# Minibinder swaps against a Propionibacteriaceae DUF7691 domain-containing protein

Target, the DUF7691 domain-containing protein: MGRLSLFAISITELRDIFGAAPELAQHLRAITTRQFPTPTEHRHRGTLLGRIGPALKRPIDPPNAPARPTMADCEVLLAGRAVPPERLGYAWQIVLAWLDELSWGRLDLTLTTRQLSDIEFDLARAGLPTSFGMERLFQNNPQLPLRPLPTQRFGYSKNQHVKATAQALSTVISDLSESSIPAAGQVLAFLNQFDNWSARTAETGRPAPDLVAIWTD

Starting minibinder, 71 residues: YDDISGFPKEVRQLLQPVFVLASREKPPPDQLAYLNKRFKKFSPENKKIAKDYLFKNLSEEELSKVAYVLQ

The two are predicted to dock like this:
Amino acid sequence: MGRLSLFAISITELRDIFGAAPELAQHLRAITTRQFPTPTEHRHRGTLLGRIGPALKRPIDPPNAPARPTMADCEVLLAGRAVPPERLGYAWQIVLAWLDELSWGRLDLTLTTRQLSDIEFDLARAGLPTSFGMERLFQNNPQLPLRPLPTQRFGYSKNQHVKATAQALSTVISDLSESSIPAAGQVLAFLNQFDNWSARTAETGRPAPDLVAIWTD
Amino acid sequence: YDDISGFPKEVRQLLQPVFVLASREKPPPDQLAYLNKRFKKFSPENKKIAKDYLFKNLSEEELSKVAYVLQ
């Protein structure tokens, strides 16, 4: 079972995370601290029993390889440095939490690889040019210092392409099979929000959103 | 692949899903059969357009995966 995640956020804003300026970095650290708090050592503090033997001292994480996202992982990302392979999964958990907070909107779809492929076939059969299909979501390299996980696909589409995709998708959606309509309808509804989000960017000083797509299998 | 926007609509509606199937490792047999059923209803002129296009634009490996469509 796979997950397709769509985020409405400018590719420039996404790239600015890596090597973030001080104000953005402070904001991103706050998100990280809130979402991934450091576990508290419980029995090692303030009790008579906390003074007794190693059996009562139980670190929650390994000293040099924590099995969770850490602020050290966060600092590597904020510095724009390459993430070691063994930390890549935890780094991606942090980036997904940041995207969730920063994006204008998010859509998650749970699909098998077969279901995704069948939707792509059905869209093409109904007349959607392949330049607007599901595979296109992953073709543009975001050029981040963060590599995709081995089970992950990652790409983006510029705002103007998103608008063209919504228009094209709207012309074919009534011809799709019943099995494709729920997912295609959710994608179309998500893409249709981009005009409203773009209109609000002048009020906030933020750039117009692009579409960021992540497939995790 | 070469531009198909000038082709008859029914030919474009065949070719686009053929491109999707040609990119897969193992195209589903039911989807190949669906496209073959539509191809068989084409005029001789439209069959030639589709065949000529696919032989020009698909690799030998891609063609082997979708050859059933043209039978």

The site centers on a target helix, where Phe121 and Ala124 form a nonpolar patch among Ser117, Asp118, Glu120 and Arg125. The binder meets it with helices 1 and 2 and the loop between them. All structures and binding outcomes here are computed, not measured. Each trial starts from the parent, the best design so far.

Trial 1. P28F replaces a binder loop proline that only grazes target Arg114. In the model, it appears to enhance binding, and the variant becomes the parent. Phe28 lies against target Arg114 and Ser117, and binder Asp30 gains a salt bridge to Arg114. The larger ring probably covers surface that proline cannot reach.

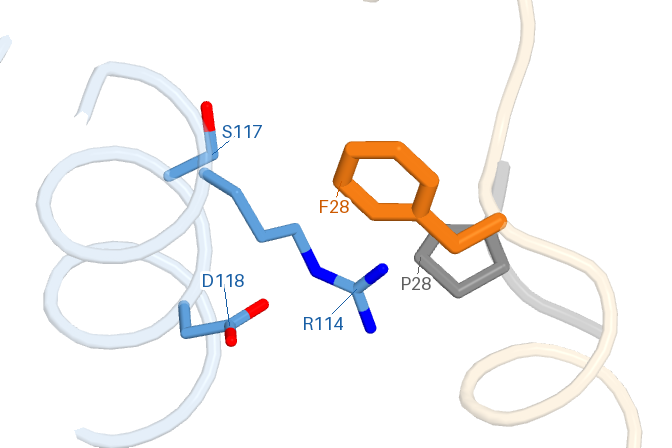
P28F is shown beside target Arg114 and Ser117, with the old side chain gray, the new one orange and target residues blue. In every panel, a dashed line is a polar contact in that particular model; a bond that most other predictions lack is treated as absent in the text.

Trial 2. P17R changes a helix 1 proline resting on target Phe121, Ala124 and Arg125, while F28D removes the ring beside Arg114 and Ser117. The computed call is strongly unfavorable, so the parent stays. No reliable pose emerges. Charging two packing positions may be responsible, but their effects cannot be separated.

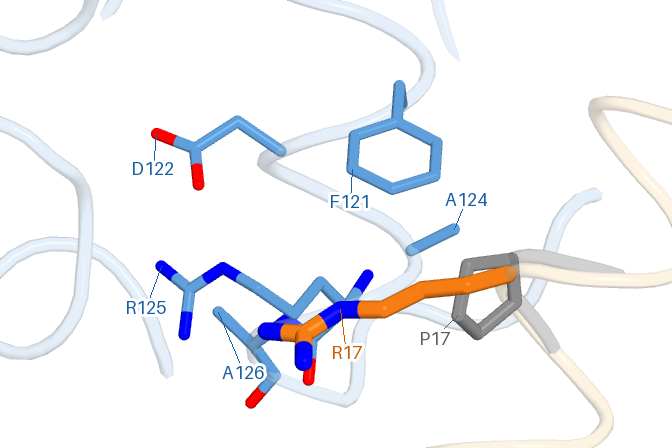
P17R is overlaid on the parent's pose near target Phe121, Ala124 and Arg125.

Trial 3. F28L puts leucine in place of the loop ring touching target Arg114 and Ser117. The binder is predicted to hold the target far less firmly, and the swap is dropped. Leu28 retains only Arg114, suggesting that a broad, flat side chain matters more than hydrophobicity alone.

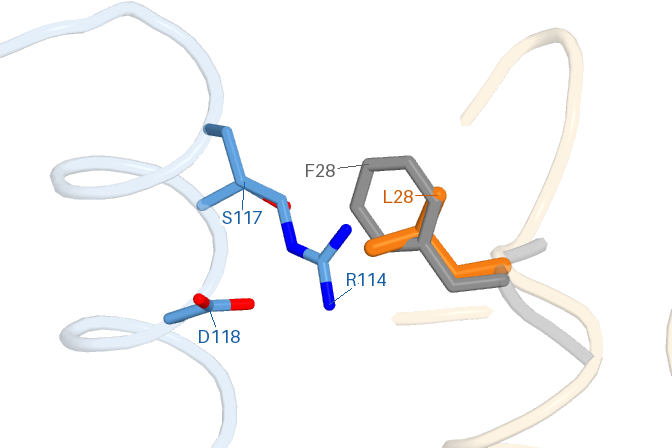
F28L is shown with target Arg114, Ser117 and Asp118.

Trial 4. Q16V shortens a helix 1 glutamine that touches target Ala124 and Gly127 and hydrogen-bonds to the latter's backbone. Modeled recognition is much poorer, and the parent stays. Val16 touches only Ala124, apparently too short to reach the target loop.

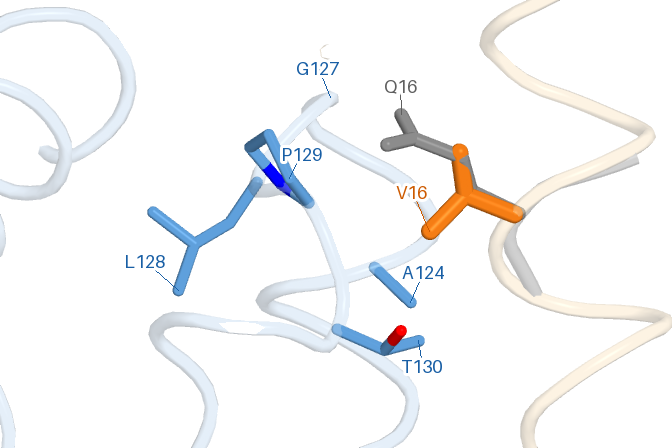
Q16V appears beside target Ala124 and Gly127.

Trial 5. R24E reverses the charge of a binder loop residue bonded to the backbone of target Ser117, and L35I reshapes a helix 2 contact with Phe121. Predicted binding strength shrinks sharply, and neither swap is kept. Glu24 hydrogen-bonds to Ser117 and Ile35 still meets Phe121, so the contacts leave the loss unexplained.

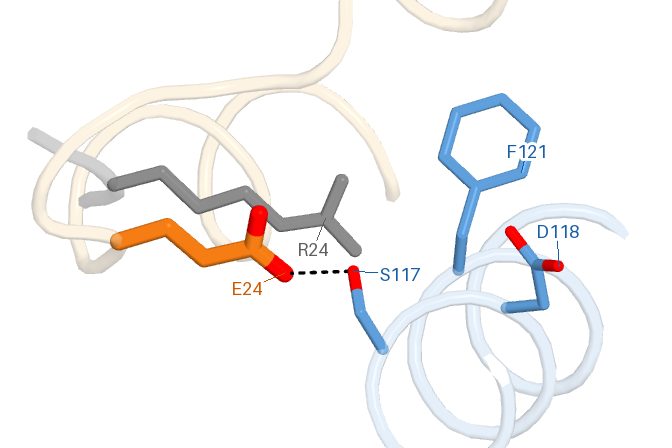
R24E is shown near target Ser117, Asp118 and Phe121.

Trial 6. P17R alters the proline against target Phe121, Ala124 and Arg125, while Y34F removes the hydroxyl from a helix 2 tyrosine touching Phe121 and Arg125. Calculations indicate that the pair strongly disfavors complex formation, and it is dropped. Arg17 keeps proline's partners and bonds to the Phe121 backbone, but brings positive charge near Arg125. Phe34 merely brushes Phe121. Repulsion and lost packing could both contribute.

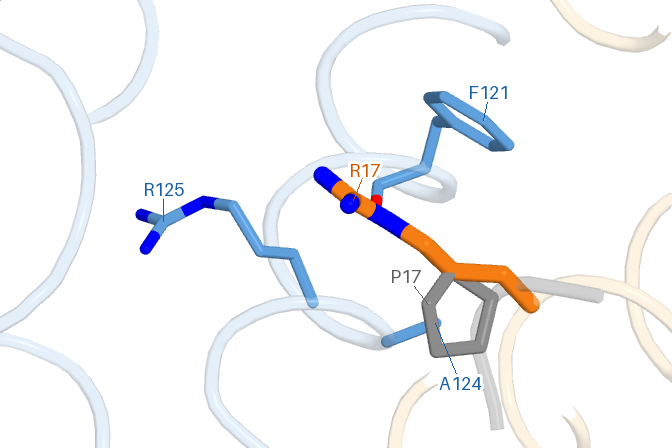
P17R appears with target Phe121, Ala124 and Arg125.

Trial 7. L14F changes a helix 1 residue without lasting target contact, and Q31H changes a helix 2 residue that hydrogen-bonds to target Asp118 and touches Phe121. The modeled pair appears to enhance binding, and both swaps join the parent. His31 keeps those contacts and adds packing against Asp118, while Phe14 stays off the interface. A ring that also donates a hydrogen bond may suit this spot, though neither swap is tested alone.

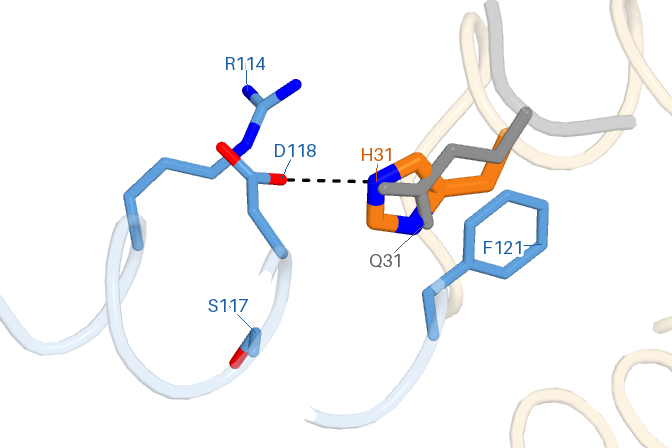
Q31H is shown beside target Asp118 and Phe121.

Trial 8. P17L substitutes leucine for the proline facing target Phe121, Ala124 and Arg125. The prediction is strongly unfavorable, so proline stays. Leu17 touches the same residues, but binder Gln16 loses target Ala124. Proline's compactness or backbone constraint may help position its neighbor.

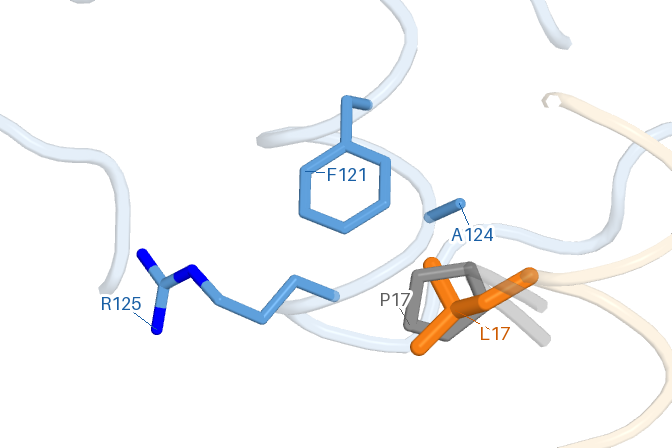
P17L appears against target Phe121, Ala124 and Arg125.

Trial 9. Q16E and H31E place acids where the binder touches target Ala124 and bonds to Asp118, respectively. The binder is expected to hold the target less firmly, and the parent stays. Glu16 adds contact with target Pro129 and a hydrogen bond to the Thr130 backbone. Glu31 loses the Asp118 bond and sits near that like charge, which plausibly outweighs the gains.

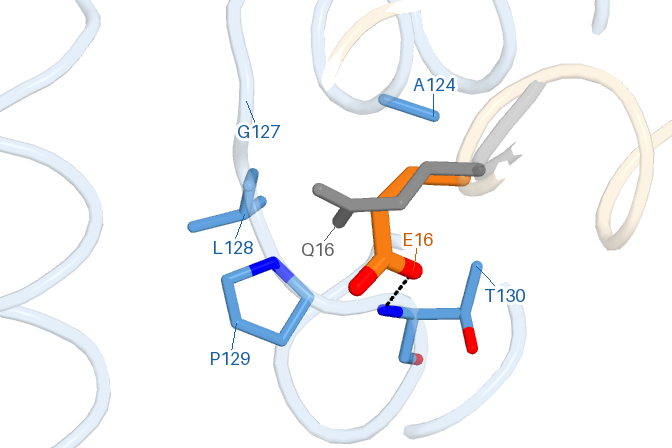
Q16E is shown with target Ala124, Pro129 and Thr130.

Trial 10. P17F sets an aromatic ring where proline meets target Phe121, Ala124 and Arg125. Predicted recognition is far poorer, and the swap is discarded. The model finds no trustworthy placement, perhaps because the ring is too bulky here.

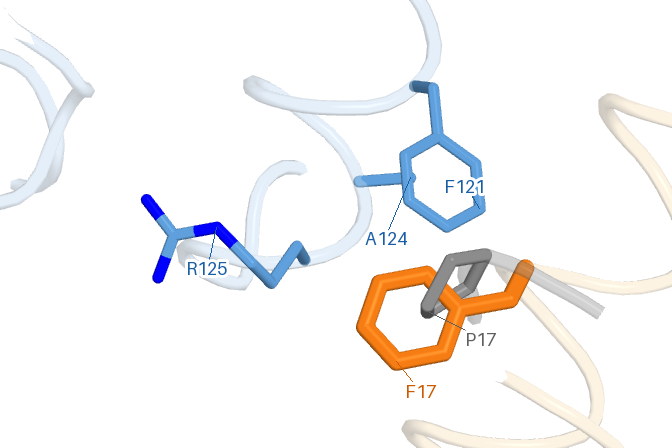
P17F is drawn near target Phe121, Ala124 and Arg125.

Trial 11. Q16Y enlarges the residue touching target Ala124, and A50V changes a helix 3 position with no stable target contact. Computed binding strength grows, and both swaps enter the parent. Tyr16 spans target Ala124, Gly127, Leu128 and Pro129, and binder Gln13 gains a hydrogen bond to the backbone of target Ala126. Val50 remains off the interface. The ring's coverage of the loop is a likely reason, though a contribution from valine is not excluded.

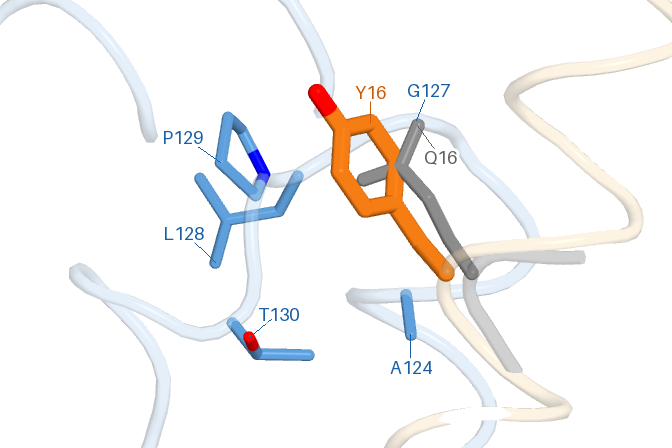
Q16Y appears beside target Ala124, Gly127, Leu128 and Pro129.

Trial 12. Y16E and H31E replace the tyrosine along the target loop and the histidine bonded to target Asp118. By calculation, they strongly disfavor complex formation, so the parent stays. Glu16 bonds to target Thr130 but gives up Gly127 and Leu128, binder Gln13 loses its bond, and Glu31 again faces Asp118. Reduced packing and repulsion probably add up.

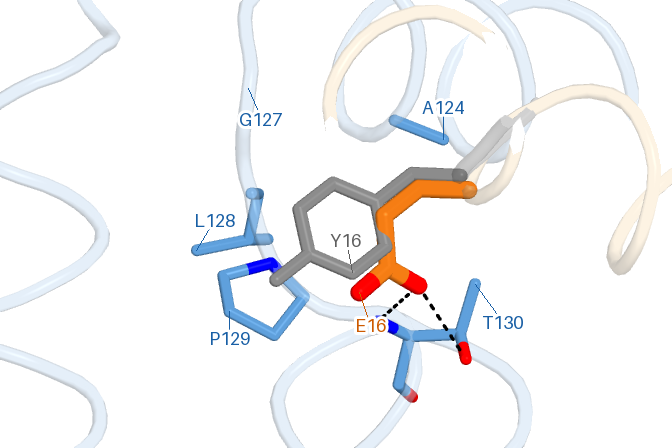
Y16E is shown along target Gly127 to Thr130.

Trial 13. R24Y and F28W alter the binder loop, where arginine bonds to the backbone of target Ser117 and phenylalanine touches Arg114 and Ser117. As modeled, they leave binding about the same, and the parent is retained. Tyr24 trades Ser117 for target Glu135, while Trp28 keeps both partners and adds a hydrogen bond to Ser117. Gains and losses may cancel.

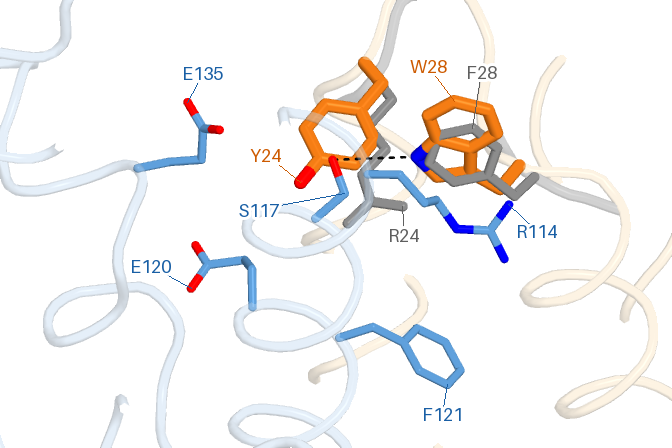
R24Y and F28W appear with target Arg114, Ser117 and Glu135.

Trial 14. Y16R replaces the ring covering the target loop, and H31F replaces the histidine against target Asp118 and Phe121. The computed verdict is strongly unfavorable, and neither is kept. Without a dependable pose the cause is uncertain, although phenylalanine cannot supply histidine's hydrogen bond.

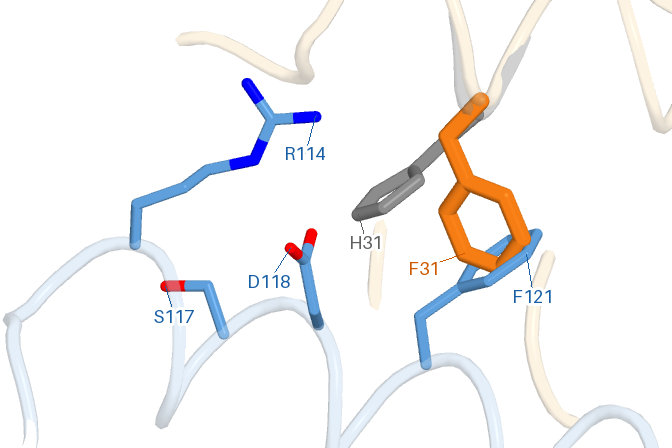
H31F is overlaid on the parent's pose beside target Asp118 and Phe121.

Trial 15. L21F enlarges a helix 1 contact with target Phe121, and H31E replaces the partner of target Asp118. The predicted hold is far less firm, and the parent stays. Phe21 has no consistent target contact, and Glu31 keeps Phe121 but lies near the charge of Asp118. Either change could be costly.

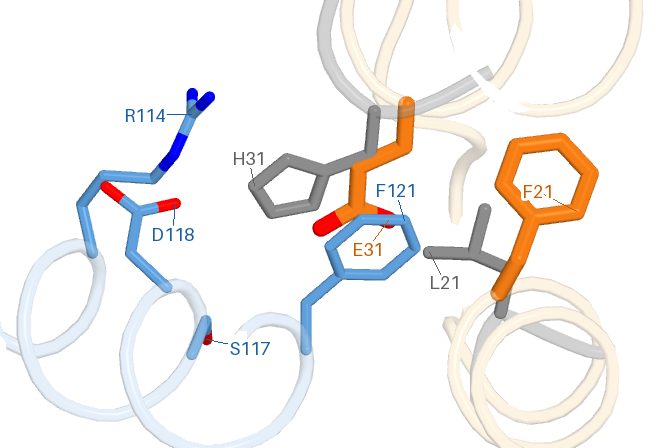
H31E and L21F are shown with target Asp118 and Phe121.

Trial 16. Y16E alone replaces the tyrosine spanning target Ala124 and Gly127 to Pro129. Modeled recognition is poorer, so tyrosine stays. Glu16 retains Ala124 and Pro129 and bonds to the Thr130 backbone, which apparently cannot repay the lost packing. The drop is smaller than in trial 12, indicating that H31E carries its own cost.

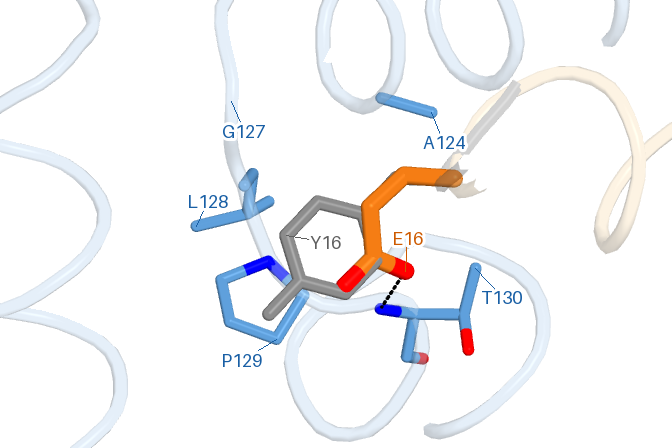
Y16E appears near target Ala124, Pro129 and Thr130.

The best design comes from trial 11 and carries L14F, Q16Y, P28F, Q31H and A50V. Its interface is confidently modeled, and its predicted binding is far better than the starting design's.

Final sequence: YDDISGFPKEVRQFLYPVFVLASREKPFPDHLAYLNKRFKKFSPENKKIVKDYLFKNLSEEELSKVAYVLQ

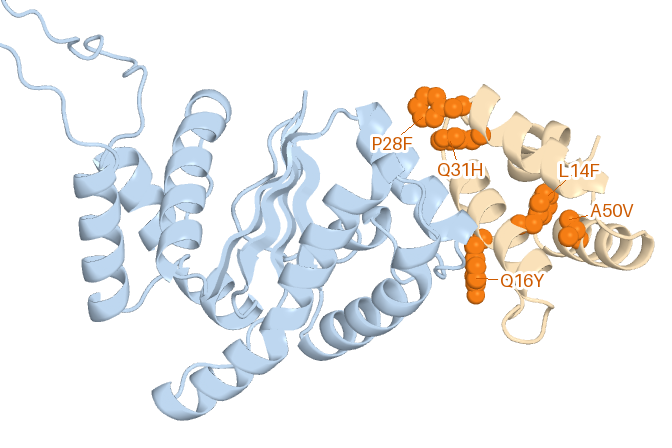
The final complex shows the target in pale blue, the binder in pale orange and the changed side chains as orange spheres.

The predictions favor a binder with aromatic rings at both ends of the site: Phe28 against target Arg114 and Ser117, and Tyr16 along the target loop from Gly127 to Pro129. Between them, binder Pro17, Leu21, Tyr34 and Leu35 supply nonpolar packing around target Phe121, and His31 combines packing with a hydrogen bond to target Asp118. Binder Gln13, Arg24 and Asp30 add polar links to target Ala126, Ser117 and Arg114, respectively.

They disfavor larger residues at binder position 17, leucine at 28, valine or glutamate at 16, and an acid at 31. Glu24, Phe21, Phe34 and Ile35 are also suspect, but each is seen only alongside another swap.